The target is a Peptidase M15A C-terminal domain-containing protein from Bacteroidales, possibly a single domain of it. Its binding site spans a helical patch, the face of several strands and the neighboring loops.

Target sequence: MISKNFKYAEFSASATASARGINNEIPENVKPAVRALVLNLLQPLCDHTGWSDLITSGYRSKELNRAVGGVDTSQHCRGEAADNKFYRKVNGVTRYIVPIEVIRTLLASGLDFDQAIVYPSFVHLSYTVVRPNRRQVLYNKTYKGERL

The binder is a helical miniprotein of 77 residues that meets this site mainly through its first and fourth helices.

Starting binder: RRRRLRHYDYEEIMKYAHQFYDRYPREVLSGSRRGLRLFRRHMRRQLGLGISEAAIRHAFIVVMFQARTELRNRRRQ

In silico complex, binder last:
């Protein structure tokens, strides 16, 4: 367990790793980075908003990162990033938070972050303890919606 | 009569959800009602009747989005 709403297993889980027999256990020396991402960014954002967070990709071993086509310098490989679908329940119905609204809310919150990358249906969020967080908002090239 | 419901941890549920994805990747990626029906049968066979419908539906959504996200990363990162 990392926090109230987040477990390490959510950050190591991967459908591709399972299907291909790739070991994606989080190394002990990487766990502090995952913990920092959760405690300084993801959990506070959920506490501030009341949102739930579905982690769709977290830590990636180098083998897994290569298998999913990630860049060699990916913050996922350092445990500093996760891909998130935020949602809430309204009368038992799941409502996903539109990625651009996640960014507006994150910026308004004052929470530190390194990168926030808007995709059509999820947001890549990262946090680092090894340098000042850059607060970069970026847009994946498949994203065609509103930009800030 | 009420079924006895059991609490299952994330790792236990996702182990069997990933097994289903390995065998039926198209059904997971499409997110179809047929895919969910097959997934429900699989999860109940593996975990028994103690797993709730809500947990089954949630697990299907989780594995679907993990798989979809990983495909998008393959093209974009």
């Amino acid at each position: 367990m990392i926090s109230k709403n987040f477990k390490y297993a959510e950050f190591s889980a991967s459908a591709t790793a399972s299907a291909r027999g790739i070991n994606n256990e989080i190394p002990e020396n990487v766990k502090p980075a995952v913990r920092a991402l959760v405690l300084n960014l993801l959990q506070p954002l959920c506490d501030h908003t009341g949102w739930s967070d579905l982690i769709t990709s977290g830590y990636r071993s180098k083998e897994l990162n290569r298998a999913v086509g990630g860049v060699d310098t990916s913050q996922h490989c350092r445990g500093e990033a996760a891909d998130n679908k935020f949602y809430r329940k309204v009368n038992g119905v799941t409502r996903y938070i539109v990625p651009i609204e996640v960014i507006r809310t994150l910026l308004a919150s004052g929470l530190d972050f390194d990168q926030a990358i808007v995709y059509p249906s999820f947001v890549h969020l990262s946090y680092t303890v090894v340098r000042p967080n850059r607060r970069q908002v970026l847009y994946n090239k498949t994203y065609k919606g509103e930009r800030l | 009569r009420r079924r006895r419901l059991r609490h299952y941890d994330y790792e236990e549920i996702m182990k069997y959800a990933h097994q289903f994805y390995d065998r039926y990747p198209r059904e997971v990626l499409s997110g179809s009602r047929r895919g969910l029906r097959l997934f429900r049968r699989h999860m109940r066979r593996q975990l028994g009747l103690g797993i709730s419908e809500a947990a089954i539906r949630h697990a299907f959504i989780v594995v679907m989005f993990q798989a979809r996200t990983e495909l998008r990363n393959r093209r974009r990162q």

The structures and binding outcomes described here are all computational predictions, not measurements. Each step makes swaps in the working design, the best variant so far, and is judged against it.

## Step 1: Tyr10Gln and Phe65Gln

In the binder's first helix, Tyr10 rests against target Ala9, Glu10 and Ala13. In its fourth, Phe65 lies on target Lys85. With both changed to glutamine, the variant is expected to be a far weaker binder. It has no reliable placement on the target. Flexible amides probably replace broad aromatic surfaces poorly, though either swap could be responsible.

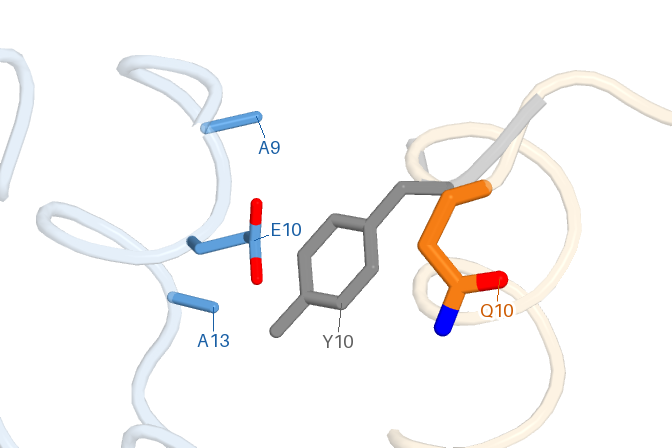
Tyr10Gln is laid onto the earlier pose, with the old side chain gray, the new one orange and target Ala9, Glu10 and Ala13 blue. Throughout, dashed lines are the polar contacts of just the one model drawn; only those that persist from model to model count as bonds in the text.

## Step 2: Tyr21Ile and Asn73Ser

Binder Tyr21 touches target Ala15, and binder Asn73 touches target Val68. The calculation strongly disfavors this pair of swaps. No dependable bound arrangement emerges, perhaps because the shorter side chains fail to reach their nonpolar partners.

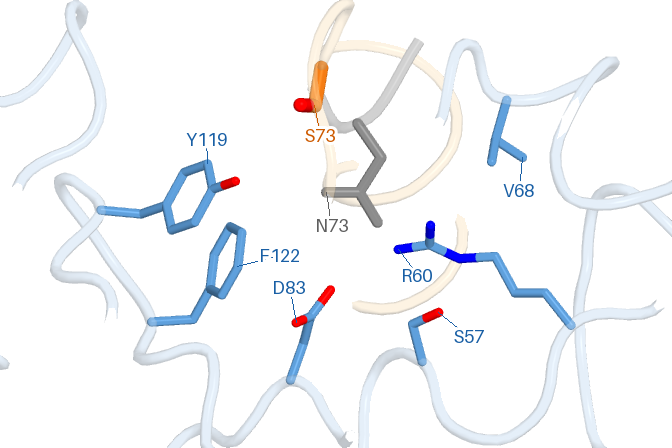
Asn73Ser is shown near target Arg60, Val68, Asp83 and Phe122.

## Step 3: Glu70Ile and Gln77Lys

Binder Glu70 hydrogen-bonds to target Ser14 and Thr16 and to the backbone of Ala15 and Thr16, while also touching Val68. Binder Gln77 makes a backbone hydrogen bond with target Val71. Replacing both is predicted to be severely damaging. The resulting pose is uncertain, but isoleucine cannot accept the carboxylate's hydrogen bonds, a likely cost.

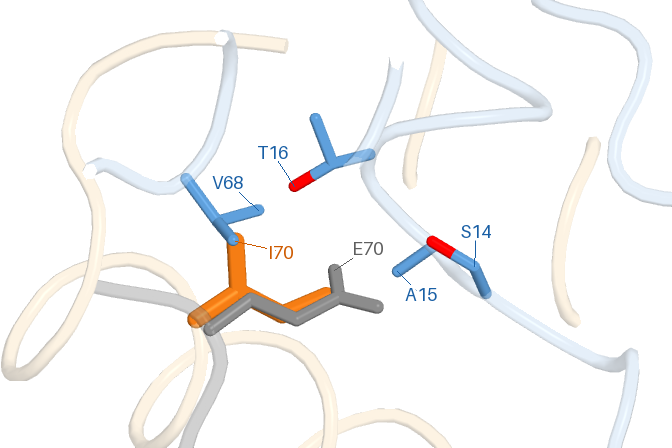
Glu70Ile is overlaid on the earlier pose beside target Ser14, Ala15, Thr16 and Val68.

## Step 4: Asp22Arg and Phe65Arg

Arginines replace binder Asp22, which touches target Ala19, and binder Phe65, which covers target Lys85. The result is inferior by the score. Arg22 keeps the Ala19 contact and adds a hydrogen bond to target Ser18. Arg65 meets target Leu54 and Lys85, but puts its positive charge near the lysine's. That repulsion may outweigh the added contacts.

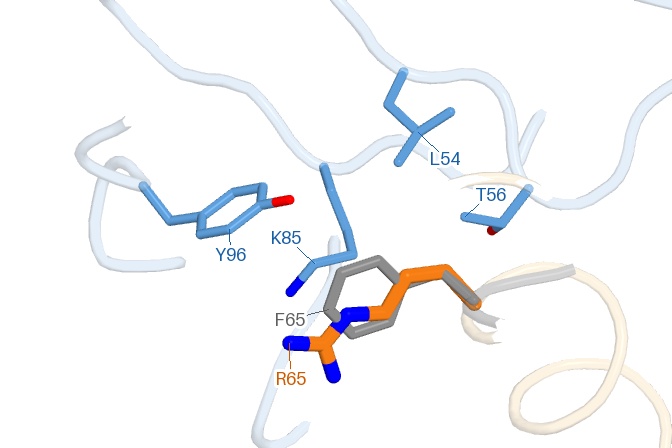
Phe65Arg appears with target Leu54, Thr56, Lys85 and Tyr96.

## Step 5: Tyr21Phe and Phe65Ala

Binder Tyr21, against target Ala15, gives up its hydroxyl, and binder Phe65, against target Lys85, gives up its ring. A much weaker binder is expected. The complex cannot be modelled with confidence. Removing a whole ring is the larger change and the likelier cause, although the hydroxyl is not tested separately.

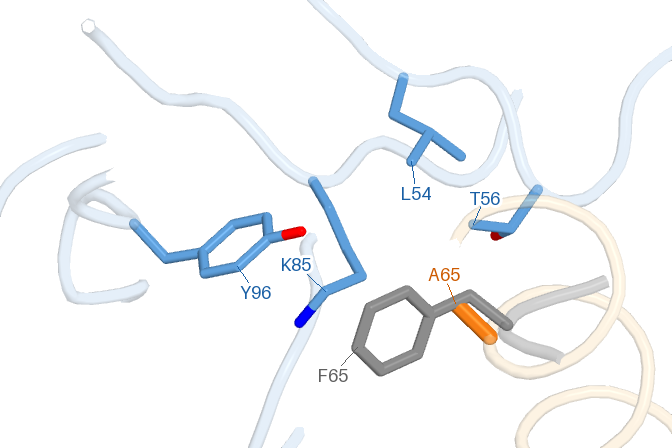
Phe65Ala is set on the earlier pose near target Leu54, Lys85 and Tyr96.

## Step 6: Gln66Ile and Thr69Asp

Binder Gln66 and Thr69 both lean on target Thr56. Thr69 also hydrogen-bonds to it and touches target Asp83 and Phe122. These swaps are heavily disfavored by the calculation, and no trustworthy pose results. Asp69 would plausibly repel target Asp83, while Ile66 may fit poorly where an unbranched polar side chain sat.

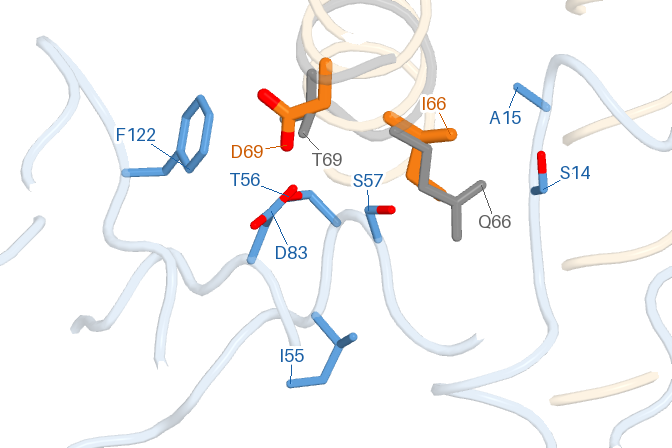
Thr69Asp and Gln66Ile are laid onto the earlier pose by target Thr56, Asp83 and Phe122.

## Step 7: His18Trp and Arg74Phe

Binder His18 nestles against target Ala13, Ser14, Ala15 and Ser18. Binder Arg74 touches target Val68, shares a backbone hydrogen bond with it and lies near the like charge of target Arg20. By the score, the variant is far inferior. Its position on the target is unresolved. Tryptophan may be too bulky for the histidine's niche, overwhelming any benefit from removing the charge.

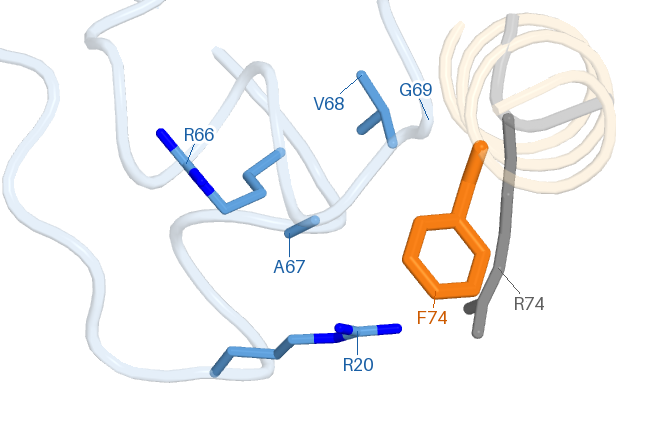
Arg74Phe is superimposed on the earlier pose with target Arg20, Ala67 and Val68.

## Step 8: Ile61Phe and Glu70Lys

Binder Ile61 only grazes target Leu54 and Tyr96, whereas binder Glu70 bonds to the target segment from Ser14 to Thr16. The swaps are predicted to be very damaging. No credible pose is found. Charge reversal is the natural suspect, since lysine presents a hydrogen-bond donor to groups that were donating to glutamate.

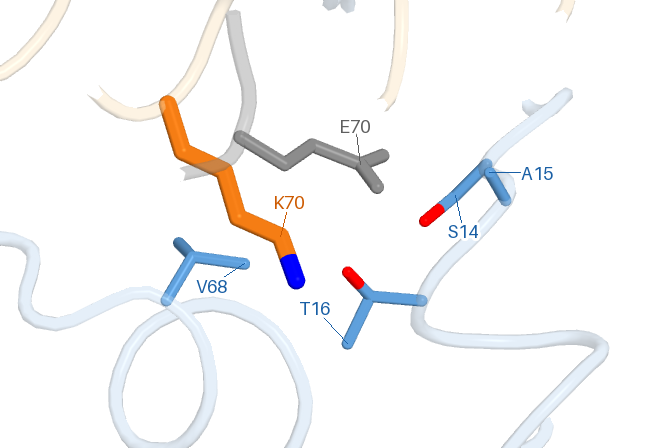
Glu70Lys is placed on the earlier pose among target Ser14, Ala15, Thr16 and Val68.

## Step 9: Gln66Met and Arg76Leu

Binder Gln66 contacts target Thr56, while binder Arg76 hydrogen-bonds to target Asn140 and touches Thr142. Making both nonpolar is expected to give a far weaker binder. Without a reliable pose, the cause is unclear, but these polar target residues may be poor partners for hydrophobic replacements.

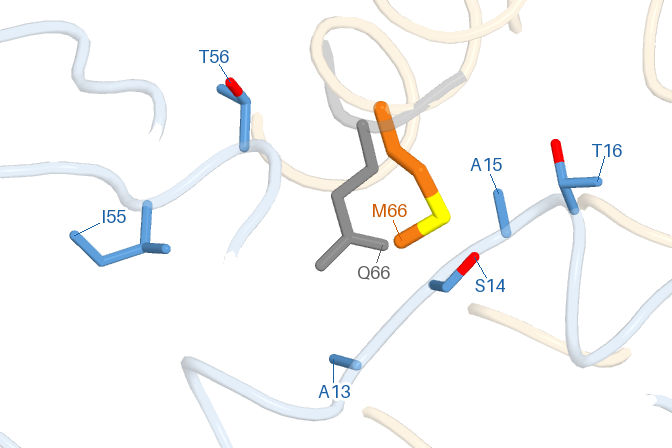
Gln66Met is overlaid on the earlier pose near target Ser14, Ala15, Ile55 and Thr56.

## Step 10: Asp9Ser and Asn73Thr

Binder Asp9 sits in a loop with no lasting target contact, and binder Asn73 lies against target Val68. The calculation favors this variant, and both swaps enter the working design.

Ser9 also makes no steady contact, and Thr73 still meets Val68. Elsewhere, binder Arg74 is no longer close to target Arg20 in this model. Threonine's methyl group may suit valine in a way that the serine of step 2 cannot, but neither swap is isolated, and the contacts do not settle the cause.

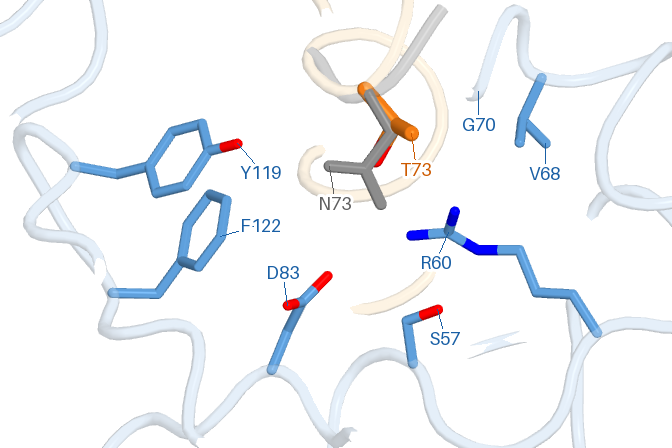
Asn73Thr is shown with target Arg60, Val68, Asp83 and Phe122.

## Step 11: Val63Leu and Gln77Ile

In the new working design, binder Val63 brushes target Ala15, and binder Gln77 only skims target Val71 and His124. The swaps are predicted to be tolerated, with essentially no change, and are not kept. Leu63 remains marginal, Ile77 has no steady partner, and binder Tyr10 loses a contact with target Lys7. Both swapped positions appear peripheral.

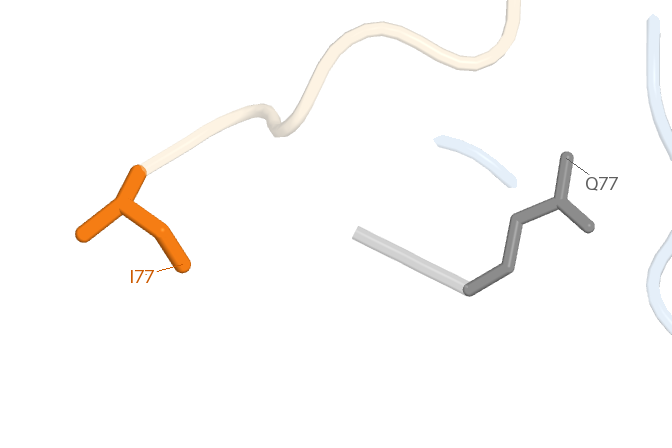
Gln77Ile is shown with the old binder laid onto the new pose and no target residue near enough to draw.

## Step 12: Thr69Lys and Arg76Pro

Binder Thr69 still hydrogen-bonds to target Thr56 beside Asp83 and Phe122, and binder Arg76 now rests on target Val71. This variant is strongly disfavored by the calculation and has no well-defined pose. Lysine may be too long for the threonine's space despite the nearby negative charge, and proline may disrupt the end of the helix.

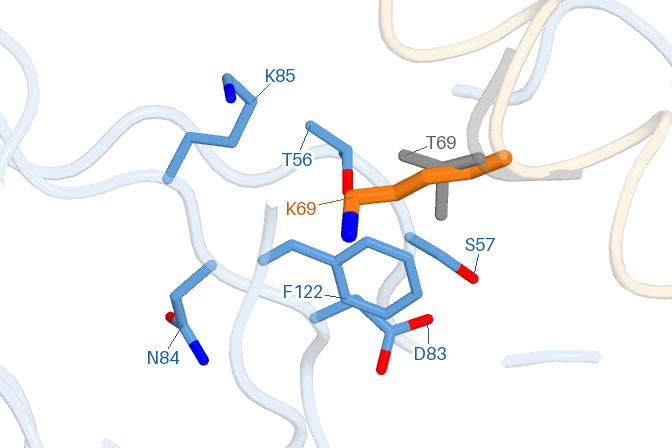
Thr69Lys is set on the earlier pose beside target Thr56, Asp83, Lys85 and Phe122.

## Step 13: Phe65Trp and Glu70Arg

These swaps enlarge the binder's ring over target Lys85 and reverse the charge that faces target Ser14 and Thr16. The variant is expected to be a much weaker binder. Its placement is again unreliable. Arginine, like lysine, cannot stand in as a hydrogen-bond acceptor, which could explain the result without any contribution from tryptophan.

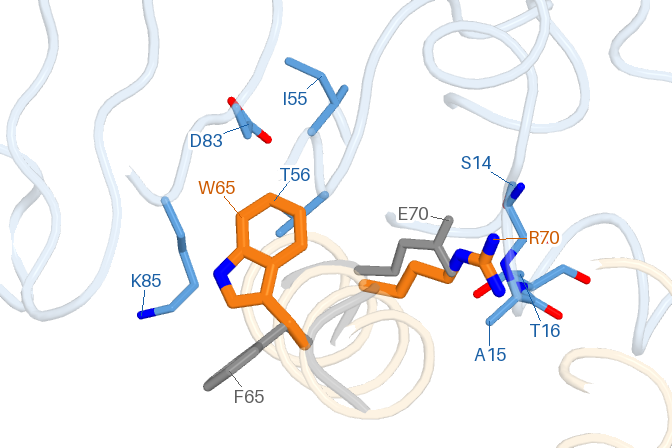
Glu70Arg and Phe65Trp are laid onto the earlier pose with target Ser14, Thr16, Thr56 and Lys85.

## Step 14: Glu70Tyr and Arg75Glu

Binder Glu70 holds its hydrogen bonds around target Thr16, and binder Arg75 touches target Thr142. Exchanging them gives a design that is far inferior by the score. Tyr70 retains the contact with target Val68 but none of the hydrogen bonds, and Glu75 meets target Val71. Binder Thr69 loses its packing against target Thr56 and Asp83, as does binder Tyr10 against target Lys7. The bulky ring may therefore both remove an anchor and shift the binder.

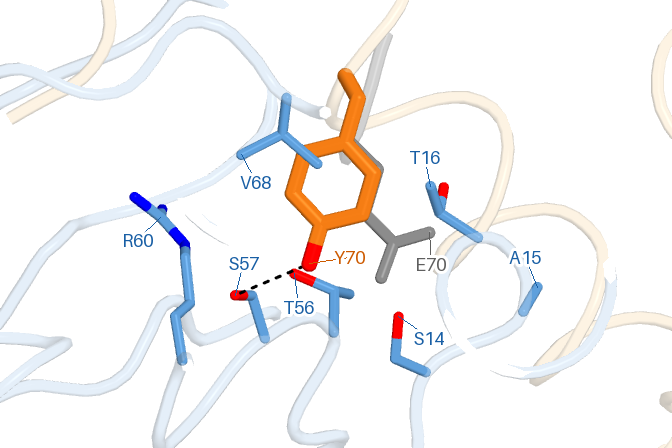
Glu70Tyr appears among target Ser14, Ala15, Thr16 and Val68.

## Step 15: Val62Thr and Arg76Tyr

Binder Val62 sits against target Leu54, and binder Arg76 against target Val71. Together the swaps are predicted to be advantageous, and both are carried forward. Thr62, similar in shape to valine, preserves the Leu54 contact, while Tyr76 has no consistent target partner. The contacts do not explain the gain.

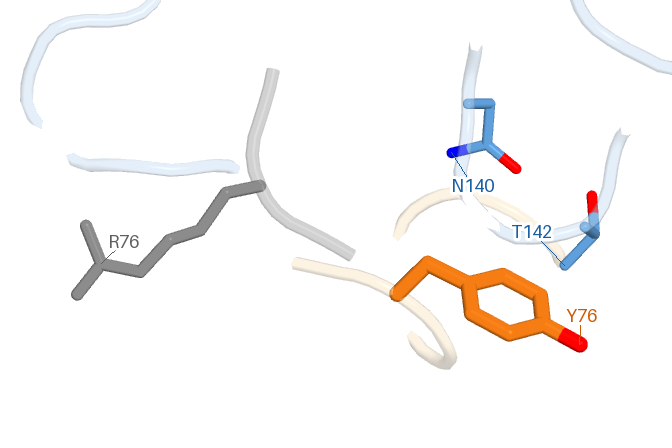
Arg76Tyr is shown near target Asn140 and Thr142, with the old binder laid onto the new pose.

## Step 16: Ile61Ala and Thr73Asn

Binder Ile61, in light contact with target Leu54 and Tyr96, is shortened, and binder Thr73, on target Val68, returns to asparagine. The variant is about level by the score, so the working design stands. Ala61 grazes Tyr96, Asn73 skims target Val68, Gly69 and Asn140, and binder His58 gains contacts with target Leu54 and Tyr87. Those gains may offset the loss of threonine, or threonine may matter little.

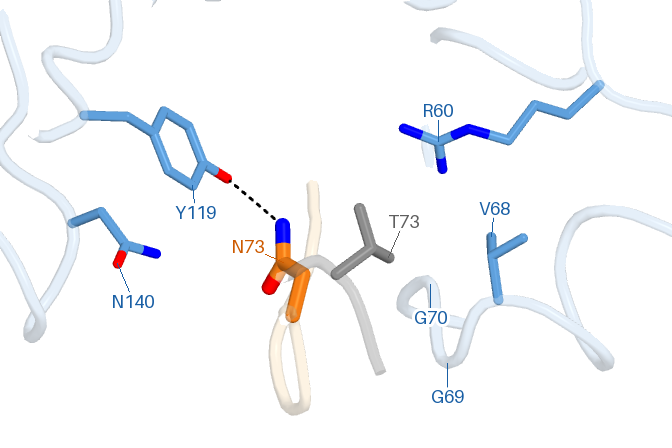
Thr73Asn is drawn with target Arg60, Val68, Gly69 and Asn140.

## What this target wants from a binder

The best design of the series carries Asp9Ser, Val62Thr, Asn73Thr and Arg76Tyr. It has a confidently modelled interface and is expected to be a far stronger binder than the start.

Final binder: RRRRLRHYSYEEIMKYAHQFYDRYPREVLSGSRRGLRLFRRHMRRQLGLGISEAAIRHAFITVMFQARTELRTRRYQ

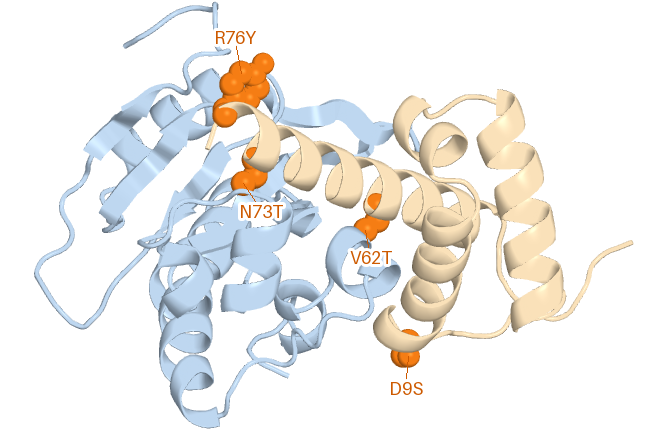
The whole final complex shows the target in pale blue and the binder in pale orange, with side chains that differ from the start as orange spheres.

The predictions most consistently favor glutamate at binder position 70, accepting hydrogen bonds from the target's Ser14 to Thr16 segment. A target helix begins here, and its exposed backbone amides are natural partners for a carboxylate. Variants with isoleucine, lysine, arginine or tyrosine at this position are all strongly disfavored.

Along the same binder helix, the favored pattern is a compact hydroxyl-bearing Thr69 and a polar Gln66 on target Thr56, with an aromatic Phe65 over target Lys85 and Tyr96. Small branched side chains suit position 62, on target Leu54, and position 73, on target Val68, though asparagine can also serve at 73. On the binder's first helix, the predictions favor retaining the rings of Tyr10, His18 and Tyr21 against the target's alanine-rich patch.

Binder positions 61, 63 and 77 appear more permissive, and the best design needs no steady contact from 9 or 76. Because the swaps come in pairs, each single-position preference is an inference. With that limit, the predictions advise against losing the acceptor at 70, placing either charge at 69, removing the ring or adding positive charge at 65, and making 66 hydrophobic.